The target is an NTPase from Oceanobacillus sojae, and the chain shown may be one domain of the full protein.

Target sequence: MRNIFLITGEPRVGKSTLVKNLISRFNQEYFYGLITEEVTENSQRIGFTTVLLSRYAKQIASKHWAENKMGNYGVDIAAIDQMAQDLLHMESVFGKHILIIDEIGPMQVLSDEYRKILEALLKSSSALIIGTIYKGTDNKIIDAVKDKYSDCIHLLTCDNREQIEVFLTAEIEKYLKLNIA

Starting design, a helical minibinder of 73 residues: DEEIVRIMEELIKAVGAKNASKVKFLLRMFRDGQISRSELRSMLKHLYNKGYEKGEFSEEAIELFEELIELLA

This is the structural model for those sequences.
Amino acid sequence: MRNIFLITGEPRVGKSTLVKNLISRFNQEYFYGLITEEVTENSQRIGFTTVLLSRYAKQIASKHWAENKMGNYGVDIAAIDQMAQDLLHMESVFGKHILIIDEIGPMQVLSDEYRKILEALLKSSSALIIGTIYKGTDNKIIDAVKDKYSDCIHLLTCDNREQIEVFLTAEIEKYLKLNIA
Amino acid sequence: DEEIVRIMEELIKAVGAKNASKVKFLLRMFRDGQISRSELRSMLKHLYNKGYEKGEFSEEAIELFEELIELLA
């Protein structure tokens, strides 16, 4: 439980960029998990792709999809289910690596499988967990996660990005020294 | 590597349901080119060591694990 760091912040404040910057400072092999990226066409966001780090990527949302709407996006819940299952299996075979969960967000929690696996990982994983979590207060499932893990939440702003990067870099270095040669 | 795949399929049959799902996951990732031979070996060794310490594996499963780890060396 104490090795959980959840980054929150306003949309577009750079939560995913922060996570990618942290990963890039270390050997990539120490990390596994999910990162969600925007899909753009002509400088317009049309969807989202989730990357299982260093393994594969799958588009999970699109403006062109009709089913499971979240705002203007249809959501491929089956893709989220599969990627959550794969994440859980990776955790069981890696052990003490650093687990990335980007993003604990409204689209992801549409998947019952993702919700179950997220709960299991946050409750029971021995990994260092670095995640991002939706800031808004309009989702009861995410609100419950924020309430339960309130001590683990760190607000990212334009003013404190460098401080949070330094802090998390130090936590990663400490974890690697103690758990990975 | 058709031989590695065949032995992994035998291993899936030889382990309990929980470990079978993990070996199936590793097999799929390997077939899809998502993990290397070196990564597969490391992940199989991790799974093997954990289950061995807990006495989870039959003699057949132990032999298959050890054969796979040797072939992937």

The site combines target strand residues R55 and Y56 with a helical stretch that includes D86, H89, M90, S92, V93 and F94, followed by G95 in a loop. The binder meets it with helices 2 and 3 and the loop between them. All structures and binding effects here come from computation rather than measurement. Each mutant is made from the current lead, initially the starting design, and compared with it.

## Mutant 1: I35E

Binder loop residue I35 rests against the target's R55. After I35E, the binder is predicted to bind far more loosely, and the substitution is dropped.

The mutant has no reliable docked position. Although glutamate could pair with arginine, this spot probably needs nonpolar bulk, either to meet the arginine's aliphatic stem or to support the loop.

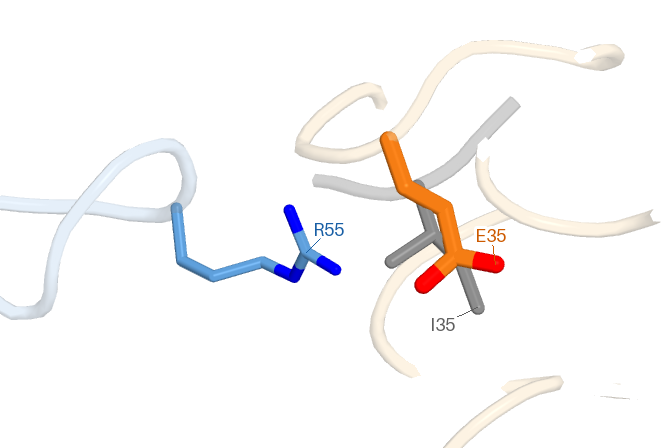
I35E beside target R55, with the old side chain gray, the new one orange and the target's residues blue. Dashes in these pictures mark polar contacts in a single prediction; the text counts only contacts that most of the models share.

## Mutant 2: Q34K, E39K, H46R

In the binder, Q34 makes a backbone hydrogen bond to target R55, E39 forms a salt bridge with that arginine, and H46 lies against target V93. As a result of these substitutions, predicted affinity falls steeply, and none is kept.

The binding mode becomes uncertain. Trading a salt bridge for extra positive charge near R55 plausibly causes repulsion, though the three effects cannot be separated.

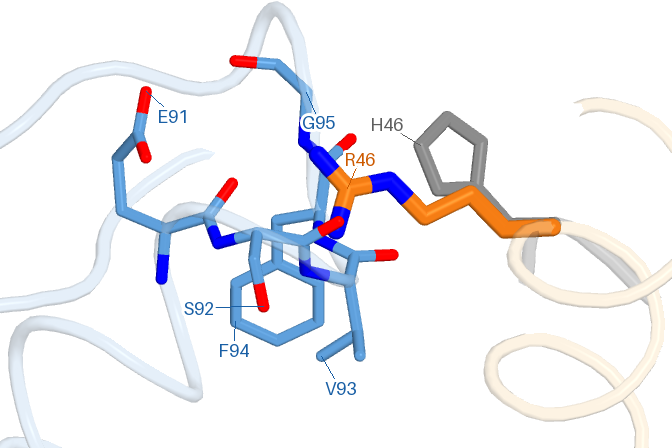
H46R near target residues E91 to G95, with the mutant laid onto the earlier design's pose.

## Mutant 3: K50R

K50, in binder helix 3, only grazes target S92. Against the current lead, the K50R mutant wins on predicted affinity and takes its place.

R50 hydrogen-bonds to the backbone of S92. Carbonyls near the end of a helix often lack partners, and arginine's long reach and broad donor group probably suit such an acceptor.

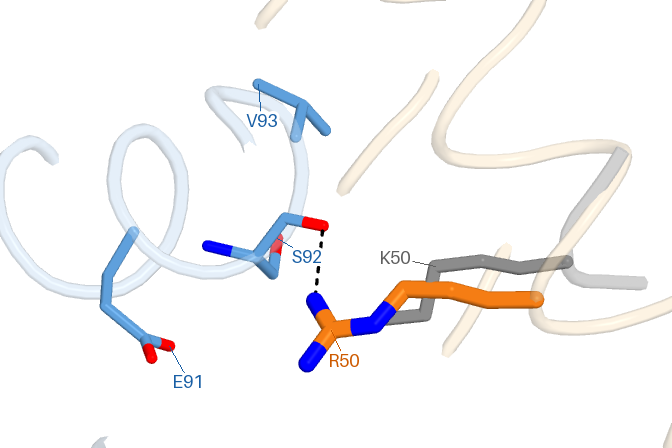
K50R beside target E91, S92 and V93.

## Mutant 4: E39W

This substitution replaces only E39, the helix 3 residue that pairs with target R55. The E39W mutant, modelled with the target, is seemingly a much weaker binder and is set aside.

No dependable complex emerges. Tryptophan can stack with arginine, but here it apparently cannot replace the charge pair, and its bulk may add to the cost.

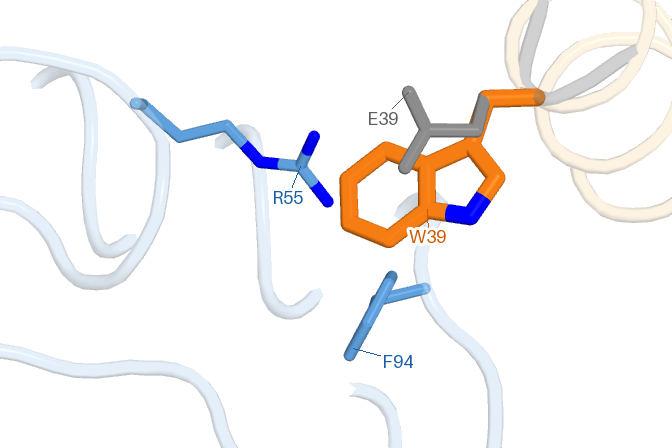
E39W near target R55 and F94, with the mutant laid onto the earlier design's pose.

## Mutant 5: L26V

L26, in binder helix 2, makes a hydrophobic contact with target V93. Consider L26V, which worsens predicted binding, so leucine stays.

V26 still touches V93, and the contacts alone do not explain the loss. Valine is shorter and less favorable in a helix, so it may fill the space or support the fold less well.

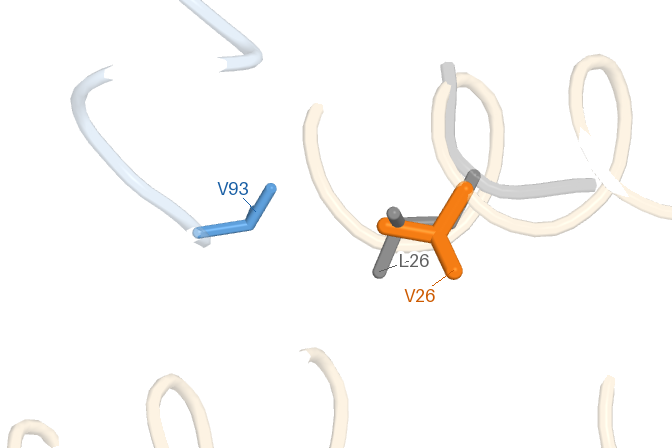
L26V next to target V93.

## Mutant 6: Q34N, H46N

Binder Q34 has its backbone hydrogen bond to target R55, while H46 touches target V93 and G95. It would seem that Q34N and H46N together leave predicted affinity higher, and both enter the current lead.

N34 keeps the hydrogen bond and also nestles against R55 and Y56. N46 hydrogen-bonds to the backbone of V93. Short amides appear to fit closely at both places, but either substitution could supply the gain.

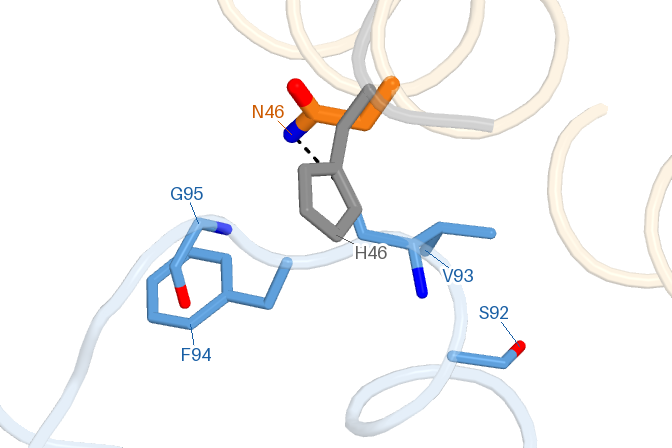
H46N beside target S92, V93, F94 and G95.

## Mutant 7: N34S, M43R, R50Q

Binder N34 adjoins target R55 and Y56, M43 covers target M90, V93 and F94, and R50 now bonds to the backbone at both S92 and F94. After these substitutions, the binder is expected to bind far more loosely, and all are discarded.

The model cannot place the mutant with confidence. Burying arginine's charge against a hydrophobic patch is a likely cost, although the shorter side chains at 34 and 50 may also matter.

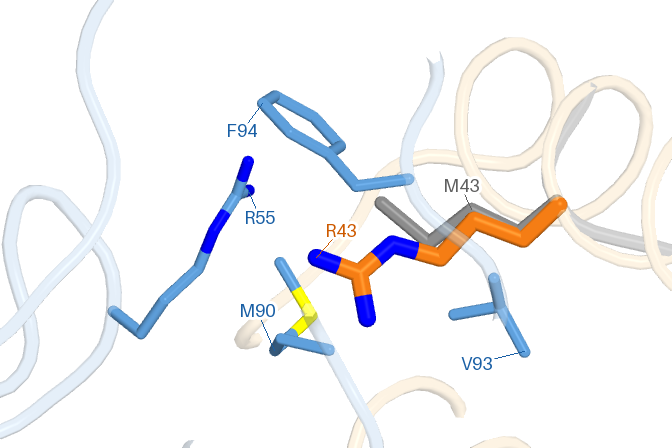
M43R near target R55, M90, V93 and F94, with the mutant laid onto the earlier design's pose.

## Mutant 8: F25N, E39D

The ring of F25, in binder helix 2, lies across target D86, H89 and M90, and E39 pairs with target R55. As a result of F25N and E39D, computed affinity drops sharply, and the current lead stands.

The docking is unresolved. Asparagine gives up a broad nonpolar surface, while aspartate keeps the charge but shortens its reach. Either could be responsible.

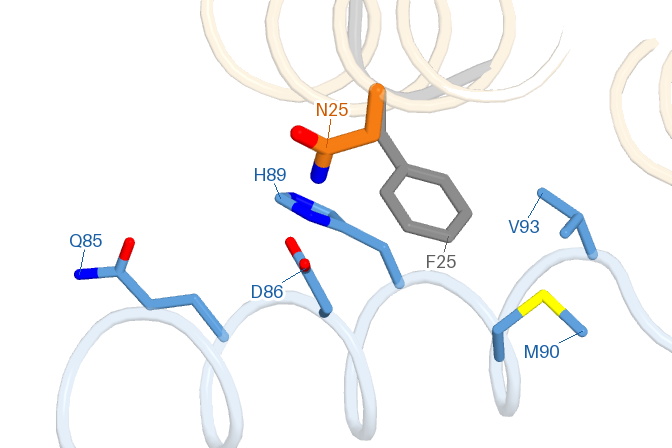
F25N near target D86, H89, M90 and V93, with the mutant laid onto the earlier design's pose.

## Mutant 9: K22E, R28Y, N34L

In binder helix 2, K22 touches target S92 and R28 forms a salt bridge with target D86, while N34 in the loop meets R55 and Y56. Against the current lead, this mutant loses heavily on predicted affinity and is not kept.

It finds no convincing orientation. Losing the D86 salt bridge is one plausible cause, but it is confounded with a charge reversal and the removal of the loop's amide.

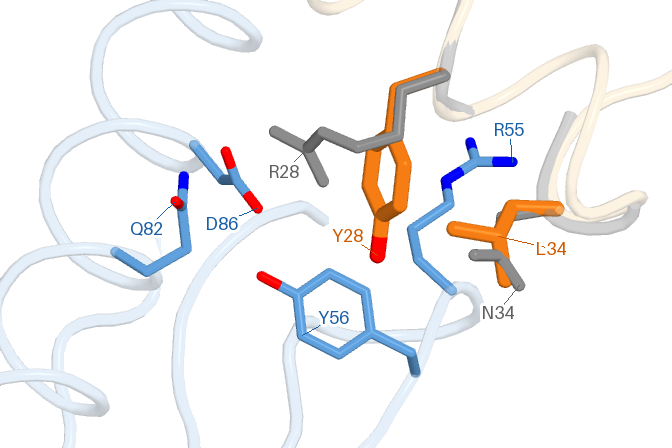
N34L and R28Y near target R55, Y56, Q82 and D86, with the mutant laid onto the earlier design's pose.

## Mutant 10: N34F, N46P, L47F

Binder N34 sits against target R55 and Y56, N46 bonds to the backbone of target V93, and L47 brushes that valine. Modelled with the target, the triple mutant appears a far weaker binder and goes no further.

Its placement is unreliable. Proline removes the hydrogen-bonding side chain and probably distorts helix 3, while the added rings may crowd their surroundings.

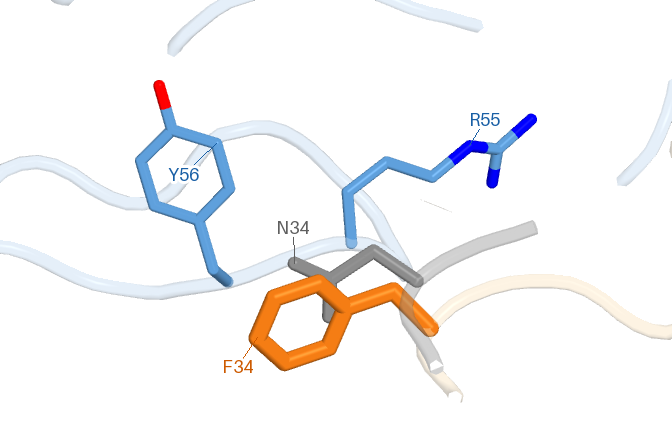
N34F beside target R55 and Y56.

## Mutant 11: F25I

Here only binder F25 changes, at its contact with target D86, H89 and M90. Consider F25I, which greatly worsens predicted binding and is rejected.

No well-defined complex remains. Since isoleucine is also nonpolar, hydrophobicity alone seems insufficient. The flat, extended shape of phenylalanine probably matters for covering this face of the target helix.

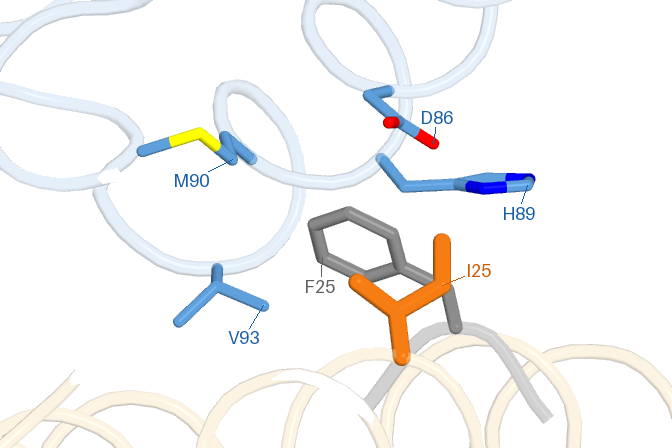
F25I among target D86, H89, M90 and V93.

## Mutant 12: F25Y, N34V

Binder F25 faces target D86, H89 and M90, and N34 engages target R55 and Y56. It would seem that F25Y with N34V leaves predicted affinity much lower, so neither is retained.

The binding geometry is again uncertain. Tyrosine preserves the ring but adds a hydroxyl that needs room and a partner, and branched valine may disfavor a loop conformation open to asparagine. This pairing cannot distinguish the two.

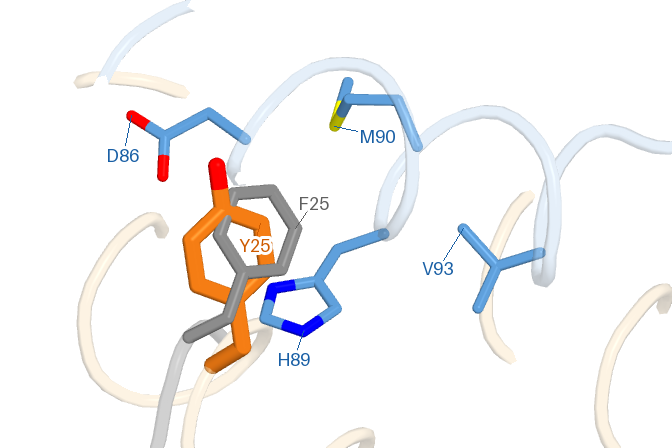
F25Y among target D86, H89, M90 and V93.

## Mutant 13: K22F, N34M

Binder K22 leans on target S92, while N34 contacts target R55 and Y56. After K22F and N34M, the binder is predicted to bind much more loosely, and the current lead is unchanged.

The model settles on no trustworthy arrangement. The ring may be too large for position 22, or methionine may be a poor replacement for the loop's compact amide.

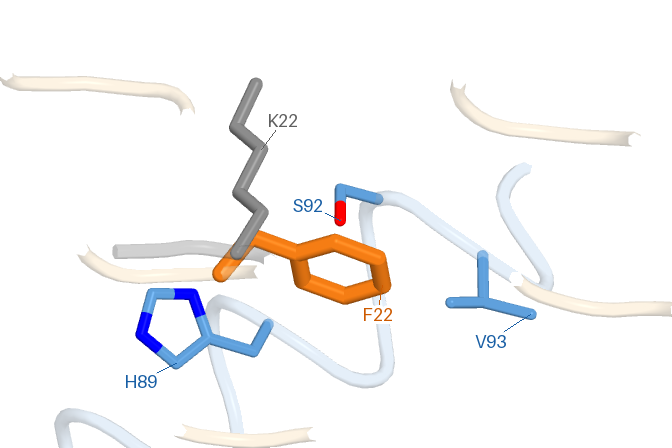
K22F near target H89, S92 and V93.

## Mutant 14: K22V

This time K22, the binder's contact with target S92, is replaced alone. As a result of K22V, predicted affinity increases, and the mutant becomes the current lead.

V22 makes only glancing contact with target H89, S92 and V93, which does not readily explain the gain. A small neutral side chain may avoid the cost of confining a flexible, charged lysine at the interface.

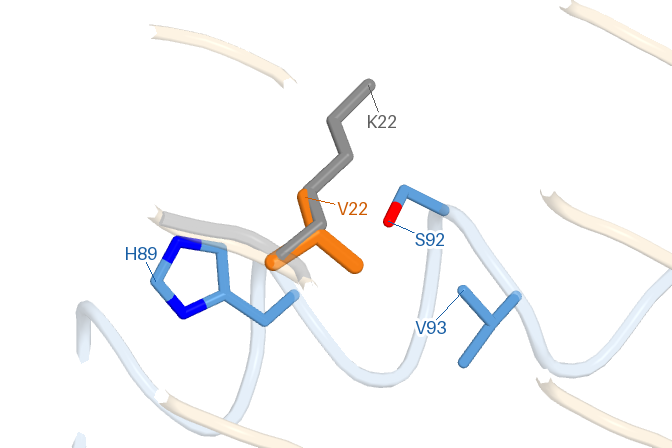
K22V near target H89, S92 and V93.

## Mutant 15: F25Y, R50K

Binder F25 spans target D86, H89 and M90, and R50 bonds to the backbone of target S92. Against the current lead, the double mutant loses by a wide margin on computed affinity and is dropped.

Y25 and K50 preserve those contacts, and binder L47 gains one with V93, but N34 loses its backbone hydrogen bond to R55. The binder may have shifted enough to disturb the loop. Both mutants containing Y25 fare poorly, though neither isolates it, and lysine at 50 has already trailed arginine.

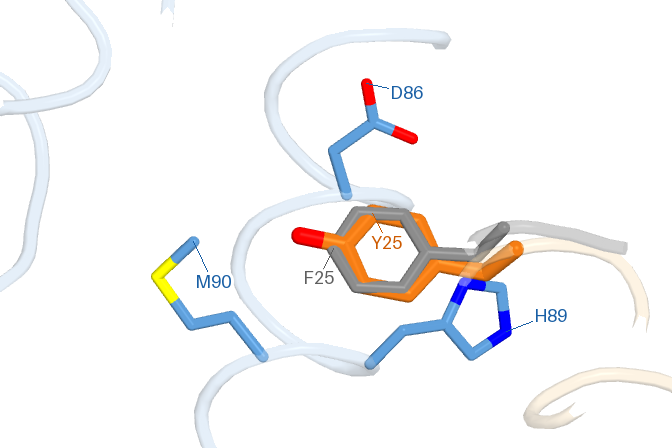
F25Y against target D86, H89 and M90.

## Mutant 16: M29L, I35V, I69F

M29, in binder helix 2, touches target R55 and Y56, and I35 touches R55. I69, in helix 4, has no persistent target contact. Modelled in complex, this mutant is seemingly a stronger binder, and all three substitutions join the current lead.

L29 retains contact with R55 but not Y56, V35 only skims R55, and F69 makes no lasting contact. Added contact therefore does not explain the result. Better packing within the binder is possible, but no single substitution can take credit.

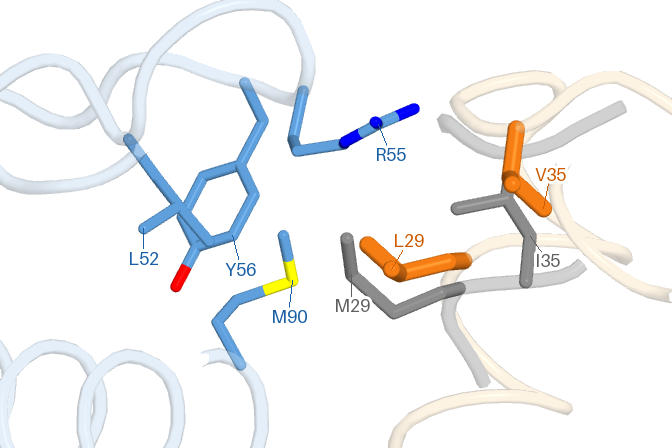
M29L and I35V near target L52, R55, Y56 and M90.

## Mutant 17: G16N

G16 lies in a binder loop with no sustained contact with the target. Consider G16N, which leaves predicted binding about the same and is not adopted.

N16 does not engage the target either. Asparagine can take many of the loop conformations available to glycine, which may explain the tolerance.

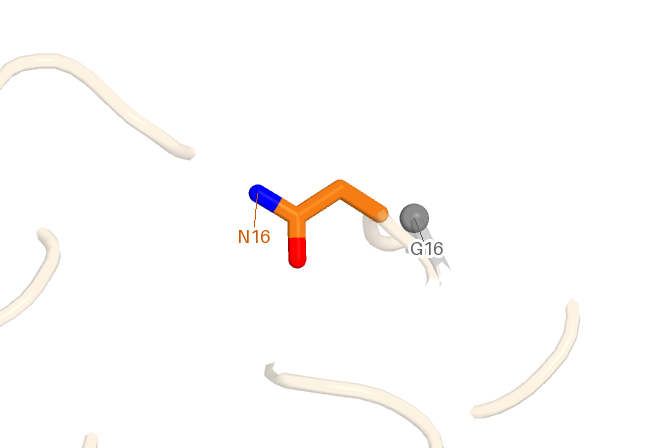
G16N, with no target residue close enough to be drawn.

## The resulting design

The best design overall is mutant 16, which carries K22V, M29L, Q34N, I35V, H46N, K50R and I69F. Its interface is modelled with confidence, and it is predicted to bind far better than the starting design.

Final sequence: DEEIVRIMEELIKAVGAKNASVVKFLLRLFRDGNVSRSELRSMLKNLYNRGYEKGEFSEEAIELFEELFELLA

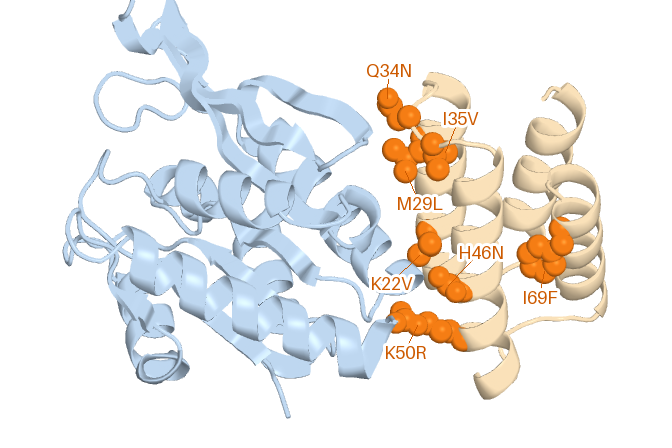
The whole final complex, with the target pale blue, the binder pale orange and the side chains that differ from the start as orange spheres.

## What the target wants

The predictions favor a nonpolar center bordered by polar contacts. Binder F25 covers target D86, H89 and M90, and M43 covers M90, V93 and F94. Phenylalanine is preferred to isoleucine at 25, and leucine to valine at 26.

Around target R55, they favor glutamate at binder position 39, aliphatic side chains at 29 and 35, and asparagine at 34. Every replacement of N34 fares poorly, though always alongside other substitutions.

Along the target helix, binder R28 pairs with D86, S21 hydrogen-bonds to H89, and N46 and R50 bond to the backbone at V93 and S92. Of these, only arginine at 50 has a benefit shown in isolation. Nearby, small neutral valine is preferred to lysine at 22.

The clearest things to avoid are glutamate at 35, tryptophan at 39 and loss of the ring at 25. With less certainty, the predictions also disfavor added positive charge near R55, a charged residue at 43, tyrosine at 25 and proline within helix 3.